Side-chain swaps in an antibody against a Kitasatospora RidA family protein

The surface this antibody Fv covers on its target, a RidA family protein from Kitasatospora, is mostly helical, with loops at its edges. Small alanine and glycine residues lie among aromatic and charged side chains. All structures and binding outcomes here are computed, not measured.

Target sequence: MTDISRISPAELHSTAGYAHITVVEAGRTAQLAGQCPLDRDEALVGEGDLFAQIDQVVANSLVALAAAGVGPDRVVRSVIYVVSDRSEVLGAAWAHLQAGPLAPAFATASTLLGVAALGYRGQLVEIDLTAALP

Starting antibody: VH: QVQLQQWGAGLLKPSETLSLTCAVYGGSLSNSFWSWIRQPPGKGLEWIGEIDKDGRTSYNPSLKSRVTMSVDTSKNQFSLKVSSVTAADTAVYFCARAKLLQMGFDVWGKGTTVTVSS VL: QSVLTQPPSASGTPGQRVSISCSGSSSKFRNALVWWYQQLPGTAPKLLIFFNSKRPSGVPDRFSGSKSGTSASLAISGLRSEDEADYYCAAWDVNLIAHVFGTGTKVTVL

The two are predicted to dock like this:
């Protein structure tokens, strides 16, 4: 018996790799701040380049997860924000995340959103994660 | 299983408008992008453009001035027009589907040969 | 405009491994995802690989994809006569909202 269960009822639509429901047994959780495509000096990495920004957010998310003592397989909820009103761009962001080292974080309950703007100048992507601690 | 059937006039004179239609069976137009892709004789694949169920399009920049796509949701069909054709537009034309979030062409029509007389 | 370059041909004998490269001239290709298509003679293309290395259901595991930097590769292990086909890579340009196909590779089984 695992402490994290991922459920996709047959009555709900087929997904693009995420789970409709993630059930977590009672315990400690790590609540990550939304990770932004900034380096240590608060400089935007990959200005005008969505995929370069995603790569930086992924790297920052892995650092944050490691500081909490877990890997991406312990993520139980993820929210992805992309500055775009085009479903093609949202789809490309999702595809890029599924191909990279943070991919296990998106096999869980996930939300993908297009937004008008994010908080830092030139920011195109932000990712918000919750992880279950052992 | 989604299947695509395509049709249209196969022989054109220069300056005419190419018009092709693709019908979608076994699935909805929703949550997919519907493309036309062509292949001149003995040559490679060239993406022409895509359309979603709401009529939003994106076109290959090299063809954009001559291409119009449309969708008819009541018939579950999408269409291609290429204006002012020349012999360079002679090709096999395929319709194809890419699912949202996968973005690969996982369903294809059989192709329609279009010949533009020289 | 982005160009995805493939060798025009590749060949092998049955049982061998054949690799096909796909390279972009733009620095944008470094971060782009790659799709691969198989086109048997006289037929429509078929999706073979997506997201650089993932296989759709029904594609044998002797087909594998990889990507490193500005270059992607399709490998066919255990080559069979039915693998004789044209192979195309593809990518998607987020700025143009456009698909781009590679130049194509004809694989011949000797």
């Amino acid at each position: 018996m695992t402490d994290i269960s991922r459920i996709s009822p047959a009555e709900l639509h087929s997904t693009a790799g995420y789970a409709h429901i993630t059930v977590v047994e009672a315990g400690r959780t790590a609540q990550l701040a939304g990770q932004c495509p900034l380096d240590r000096d608060e400089a935007l990495v990959g200005e005008g380049d969505l995929f370069a920004q995603i790569d930086q957010v992924v790297a920052n998310s892995l650092v944050a997860l490691a500081a909490a003592g877990v890997g991406p397989d312990r993520v139980v909820r993820s929210v992805i924000y992309v500055v775009s009103d085009r479903s093609e761009v949202l789809g490309a962001a999702w595809a890029h995340l599924q191909a990279g080292p943070l991919a296990p974080a998106f096999a869980t309950a996930s939300t993908l959103l297009g937004v008008a703007a994010l908080g830092y100048r030139g920011q195109l992507v932000e990712i918000d994660l919750t992880a279950a601690l052992p | 299983q989604v299947q695509l059937q395509q049709w249209g006039a196969g022989l054109l004179k220069p300056s005419e408008t190419l018009s092709l239609t693709c019908a979608v069976y076994g699935g909805s137009l929703s949550n997919s992008f519907w493309s036309w892709i062509r292949q001149p004789p003995g040559k490679g694949l060239e993406w022409i453009g895509e359309i979603d169920k709401d009529g939003r399009t994106s076109y290959n920049p090299s063809l954009k001035s001559r291409v119009t796509m449309s969708v008819d949701t009541s018939k579950n069909q999408f269409s291609l027009k290429v204006s002012s054709v020349t012999a360079a537009d002679t090709a096999v034309y395929f319709c194809a589907r890419a699912k949202l979030l996968q973005m690969g062409f996982d369903v294809w029509g059989k192709g329609t040969t279009v010949t533009v007389s020289s | 405009q982005s160009v995805l370059t493939q060798p025009p041909s590749a060949s092998g004998t049955p049982g061998q491994r054949v690799s096909i490269s796909c390279s972009g001239s733009s620095s944008k290709f470094r971060n782009a995802l790659v799709w691969w298509y198989q086109q048997l003679p006289g037929t429509a293309p078929k999706l073979l690989i997506f997201f650089n290395s993932k296989r759709p259901s029904g594609v044998p595991d002797r087909f594998s994809g990889s990507k490193s930097g500005t270059s992607a590769s399709l490998a066919i292990s255990g080559l069979r006569s039915e693998d004789e086909a044209d192979y195309y890579c593809a990518a998607w340009d987020v700025n143009l909202i456009a698909h781009v196909f590679g130049t194509g590779t004809k694989v011949t089984v000797l």

Numbering is sequential along each chain. Antibody residues are marked heavy or light, and all others belong to the target. Each mutant is compared with the parent, the best design so far, which changes only when stated.

Heavy Phe33 rests against Ser87 and Glu88, and light Leu33 against Ala95 and His96. With heavy F33Y and light L33S, would the antibody hold on more firmly? No, less firmly, by prediction. The mutant cannot be placed reliably on the target, so no contacts show whether the added hydroxyl on the ring or the loss of leucine is responsible.

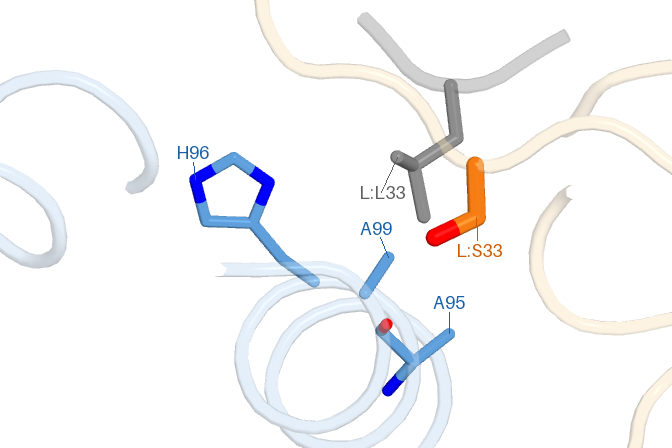
Light L33S beside Ala95, His96 and Ala99, with the old side chain gray, the new one orange and target residues blue. Each close-up shows one of several predicted models, with close polar atoms joined by dashes; some don't hold up in repeat predictions, and the text doesn't count them.

Light Trp92 covers Glu88, Val89 and Ala92, while light Asn95 grazes Gly48. Do light W92Y and light N95R together hurt binding? Yes, predicted binding suffers. The modelled complex is too uncertain to separate the effect of the smaller ring from that of the long, charged arginine.

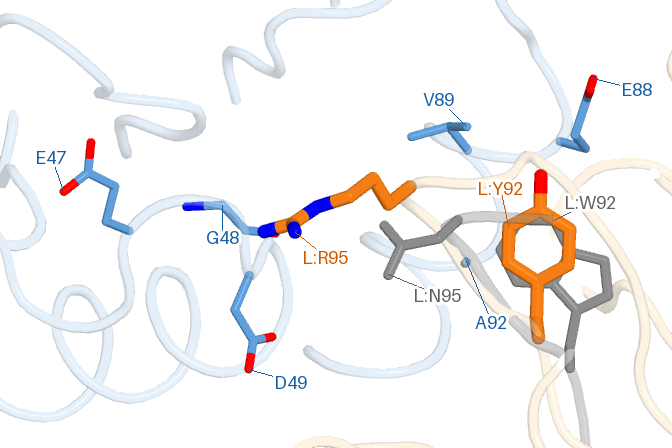
Light W92Y and light N95R with Gly48, Asp49, Glu88, Val89 and Ala92.

If light W92F alone replaces that tryptophan over Glu88, Val89 and Ala92, is the complex more or less stable? More stable, as modelled, and this mutant becomes the parent. Phenylalanine keeps Glu88 and Ala92 but gives up Val89, while heavy Glu50 now meets Glu88 and light Ile97 reaches Arg86. The smaller ring may let its neighbors settle closer.

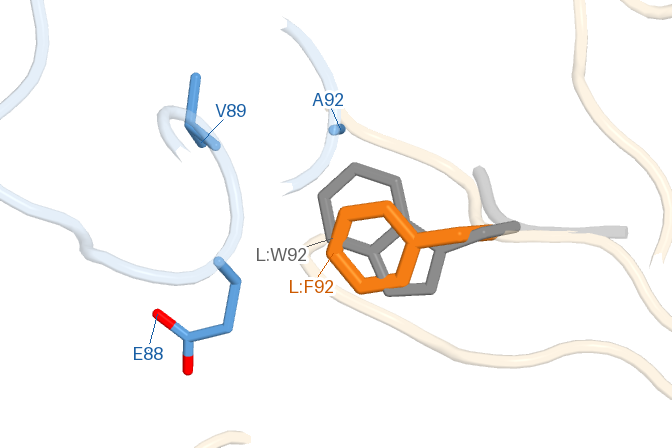
Light W92F with Glu88, Val89 and Ala92.

Light Leu33 lies on Ala95 and His96, and light Phe92 on Glu88 and Ala92. Would skipping light L33S with light F92Y mean missing a better binder? No, the pair is predicted to bind about the same. Tyrosine keeps the ring's contacts, and serine only skims the helix, perhaps offset by new contacts such as light Trp35 with Ala95. This casts suspicion on heavy F33Y and light N95R in the earlier pairs, though neither is tested alone.

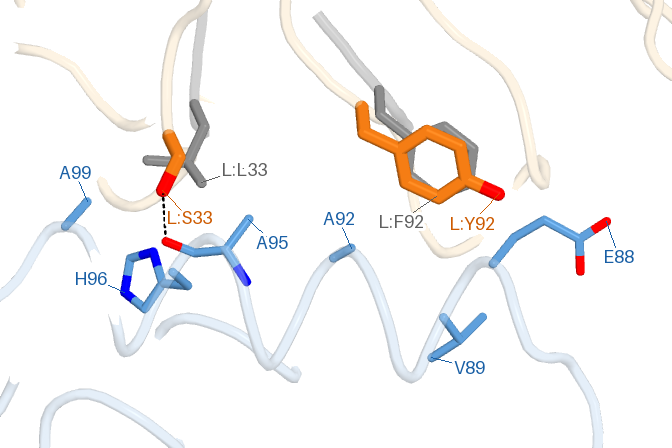
Light F92Y and light L33S with Glu88, Ala92, Ala95 and His96.

Light Ile97 sits against Arg86 and Glu88. What does light I97Q do to binding? It greatly weakens predicted binding, leaving no dependable bound structure. Although both target residues are charged, their side chains have hydrocarbon stems, which probably suit a branched nonpolar partner better than a flexible amide.

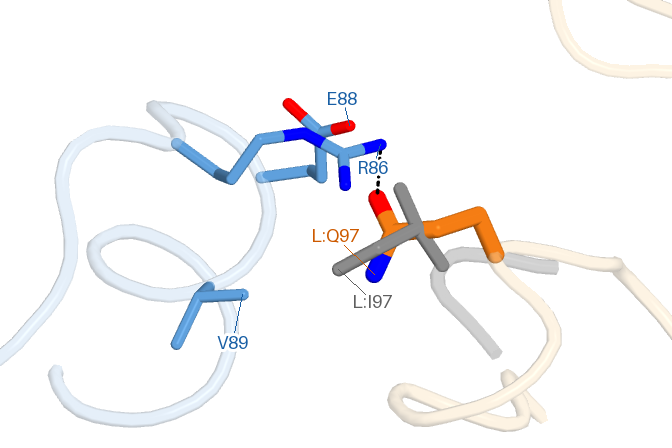
Light I97Q with Arg86, Glu88 and Val89.

Light Phe51 contacts Ala95 and Gln98. Would light F51Y give a firmer hold? No, the computed hold is about as firm as before. Tyrosine touches the same residues, and its hydroxyl appears to add nothing.

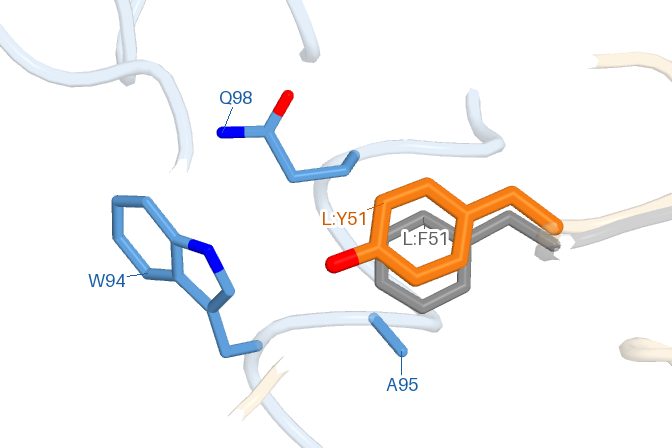
Light F51Y with Trp94, Ala95 and Gln98.

Light Val94, in CDR-L3, touches the target's Phe51 and Val89. Does light V94P hurt binding? No, it is predicted to help, and it joins the parent. Proline lies against Leu50 and Phe51. Light Ala32 also gains Phe51, and hydrogen bonds form from light Asn31 to Asp55 and from light Asn95 to the Gly48 backbone. Proline's constrained backbone may shape the loop to fit this neighboring helix.

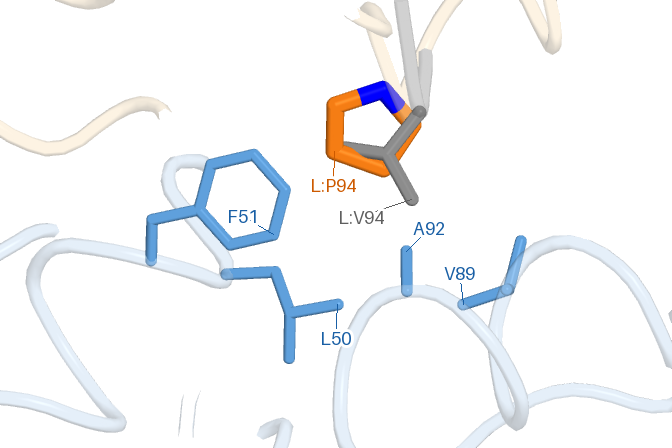
Light V94P with the target's Leu50, Phe51, Val89 and Ala92.

Light Ala32 now touches the target's Phe51, and light Ile97 spans Arg86, Glu88 and Val89. With light A32E and light I97E, is the complex more or less stable? Far less stable, by prediction, with no trustworthy placement. One carboxylate would face an aromatic ring and the other would approach Glu88, so either could be costly.

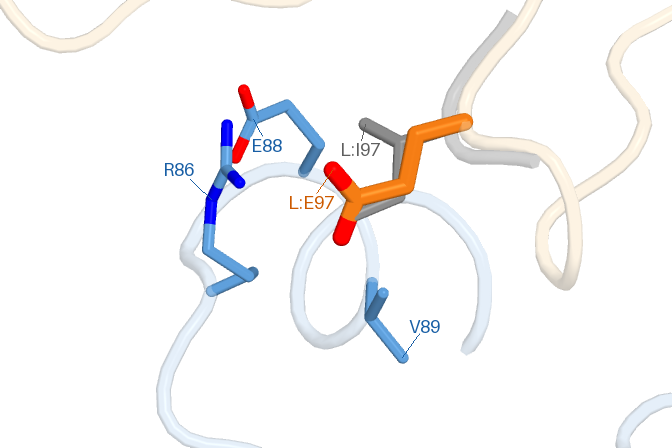
Light I97E, laid onto the parent's pose, with Arg86, Glu88 and Val89.

Heavy Ser58 only brushes Arg86. Would leaving out heavy S58D forfeit a better binder? No, modelled binding declines. Aspartate forms a salt bridge with Arg86, but it also sits near the negative Glu88, and the backbone hydrogen bond from heavy Thr57 to Arg86 disappears. Those costs seem to outweigh the new ion pair.

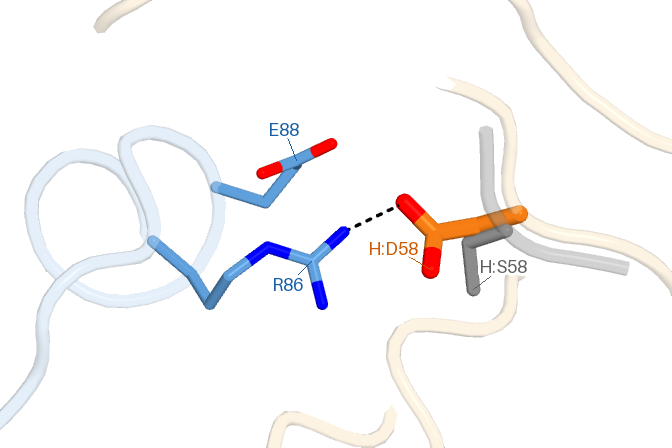
Heavy S58D with Arg86 and Glu88.

Light Asn31 contacts the target's Phe51, Ala52 and Asp55, hydrogen bonding to Asp55 and, through its backbone, to His96. How does light N31H affect binding? It strengthens predicted binding and is carried forward. Histidine keeps Phe51, Ala52 and the Asp55 bond, though not the His96 bond, and light Lys28 gains a hydrogen bond to the Gly48 backbone. A ring that can both pack and hydrogen bond plausibly suits this mixed patch.

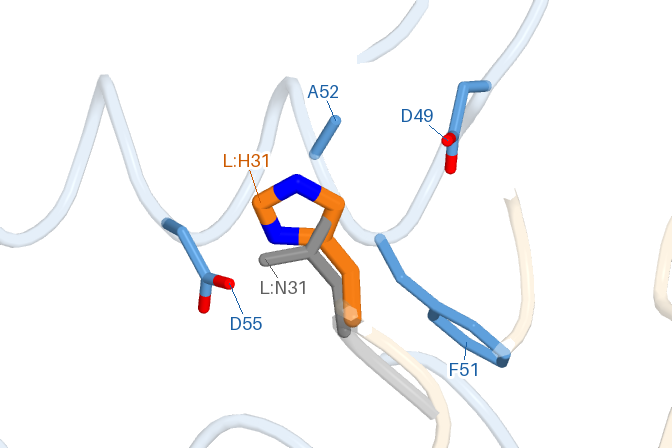
Light N31H with the target's Asp49, Phe51, Ala52 and Asp55.

Light Leu33 lies along Ala95, His96 and Ala99. Would light L33D tighten the antibody's grip? No, the expected grip is about the same. Aspartate loses the alanines but touches His96 and hydrogen bonds to it, apparently an even trade.

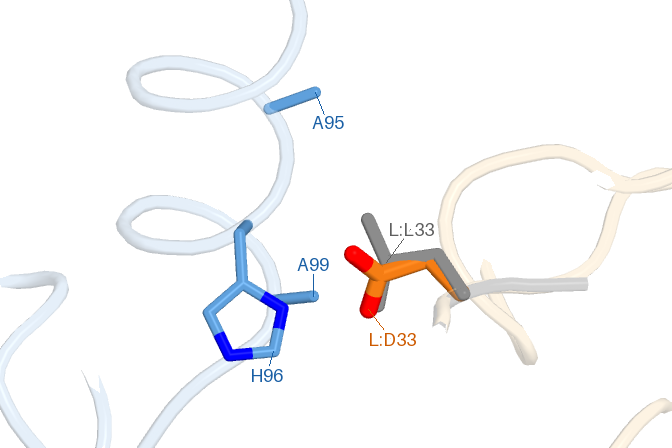
Light L33D with Ala95, His96 and Ala99.

Light His31 meets the target's Phe51, Ala52 and Asp55, while light Phe51 covers Ala95, Gln98 and Ala99. Do light H31L and light F51H harm binding? Yes, computed binding suffers. Leucine finds no lasting contact, the new histidine keeps only Ala95, and light Lys28 loses its Gly48 bond. Light Arg30 gains a salt bridge with Asp55, seemingly too little to compensate. Either swap could account for the decline.

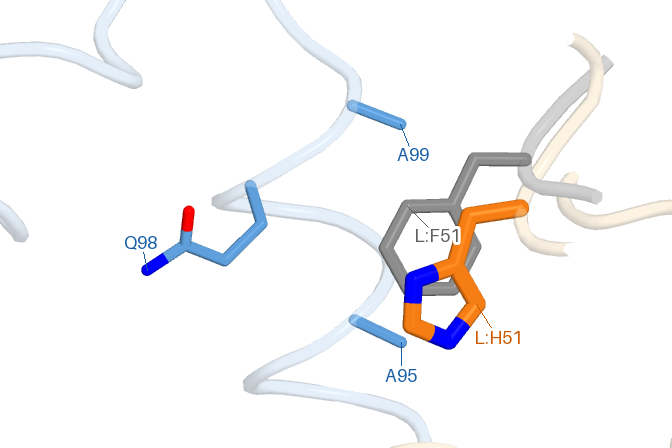
Light F51H with Ala95, Gln98 and Ala99.

Heavy Leu101, in CDR-H3, reaches Ala16 and Trp94, and light Phe51 still covers Ala95, Gln98 and Ala99. Do heavy L101F and light F51A make the complex more or less stable? More stable, in the prediction, and both enter the parent. Heavy Phe101 adds Gly91 and Leu112 to the leucine's contacts, while light Ala51 scarcely reaches Ala99. The larger ring may fill space beside the glycine, but neither swap is tested separately.

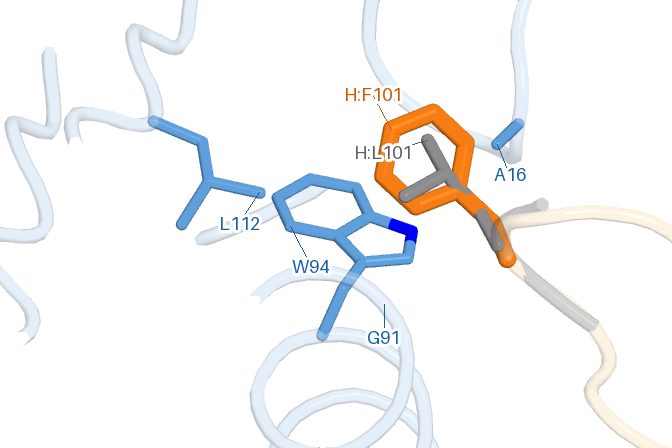
Heavy L101F with Ala16, Gly91, Trp94 and Leu112.

Light Ile97 rests on Arg86, Glu88 and Val89. Would passing over light I97V mean missing a better binder? No, predicted binding is about equal. Valine loses Val89 but keeps the other contacts, which suggests that a branched nonpolar group matters more here than its full length.

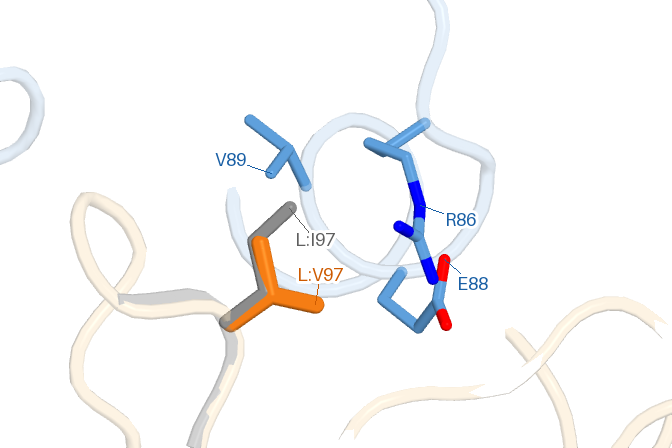
Light I97V with Arg86, Glu88 and Val89.

Light Ala32 presents its methyl group to the target's Phe51. What does light A32M do to binding? Nothing notable; modelled binding holds steady. Methionine touches the same ring, while light Lys28 loses its Gly48 bond and Asp49 contact. The extra length seems to fit without finding a new partner.

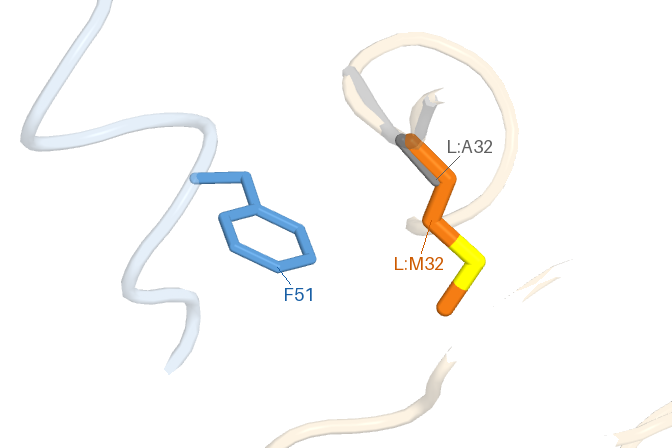
Light A32M with the target's Phe51.

Heavy Arg56 makes a salt bridge with Asp85, hydrogen bonds to its backbone and lies against Arg86 despite their like charges. Light Phe92 covers Glu88 and Ala92. Would heavy R56H with light F92I hold the target more firmly? No, far less firmly, by prediction. Histidine merely grazes Arg86, and isoleucine leaves the ring's partners for a faint contact with the target's Phe51. Losing the Asp85 bonds and losing the aromatic packing may both contribute.

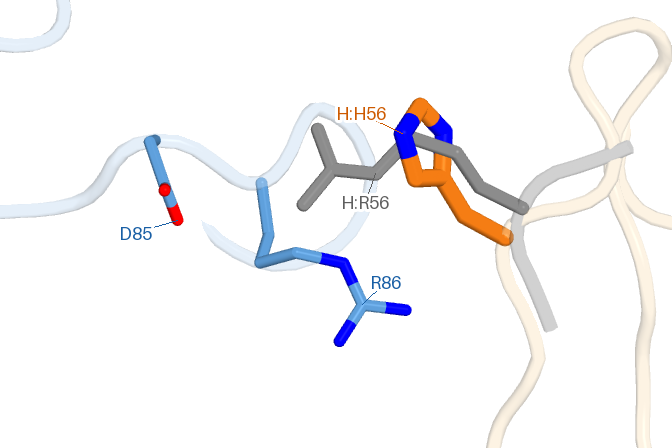
Heavy R56H with Asp85 and Arg86.

Heavy Leu100 leans on Ser87. Does heavy L100N hurt binding? Yes, predicted binding weakens. Asparagine makes only glancing contact with Ser87 and Gly91, so its amide probably gives up packing without earning a hydrogen bond in return.

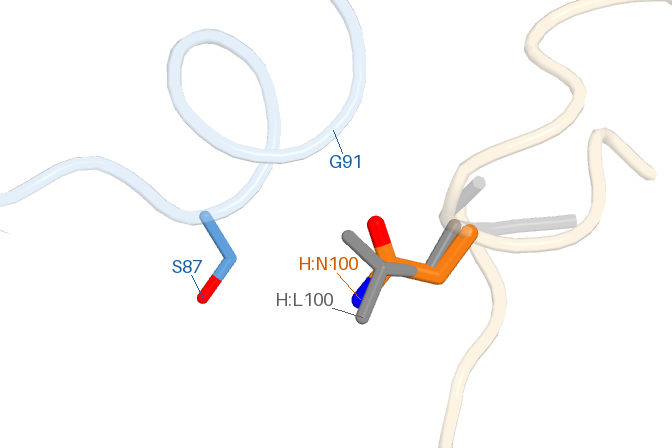
Heavy L100N with Ser87 and Gly91.

The best design in the series carries heavy L101F with light N31H, F51A, W92F and V94P. It is predicted to bind far better than the starting antibody, and its interface is modelled with confidence.

Its sequence: VH: QVQLQQWGAGLLKPSETLSLTCAVYGGSLSNSFWSWIRQPPGKGLEWIGEIDKDGRTSYNPSLKSRVTMSVDTSKNQFSLKVSSVTAADTAVYFCARAKLFQMGFDVWGKGTTVTVSS VL: QSVLTQPPSASGTPGQRVSISCSGSSSKFRHALVWWYQQLPGTAPKLLIFANSKRPSGVPDRFSGSKSGTSASLAISGLRSEDEADYYCAAFDPNLIAHVFGTGTKVTVL

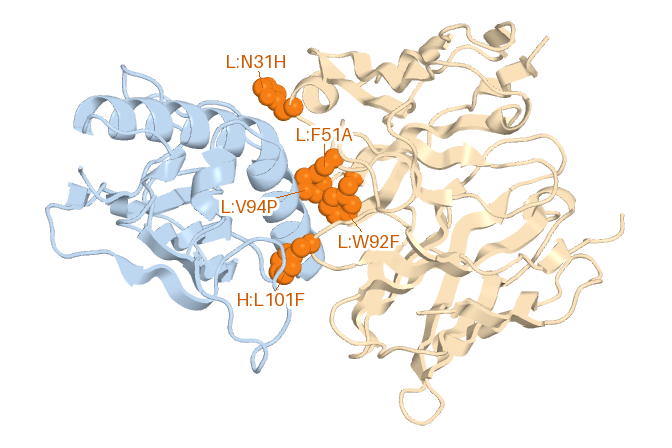
The whole final complex, with the target pale blue, the antibody pale orange and side chains that differ from the start as orange spheres.

The predictions favor nonpolar cover along the target helix from Ser87 to Ala99. That means phenylalanine over tryptophan at light 92, isoleucine or valine at light 97, and leucine at heavy 100. Phenylalanine at heavy 101 is favored in combination with alanine at light 51. On the helix bearing Leu50, Phe51 and Asp55, they favor proline at light 94 and a hydrogen-bonding histidine at light 31. Heavy Arg56 and heavy Phe33 look worth keeping, though that evidence comes from paired swaps.

Light positions 32, 33 and 51 tolerate some variety with little change in predicted binding. The predictions argue against polar replacements at light 97 or heavy 100, and against adding negative charge near Glu88, even where a salt bridge to Arg86 is available.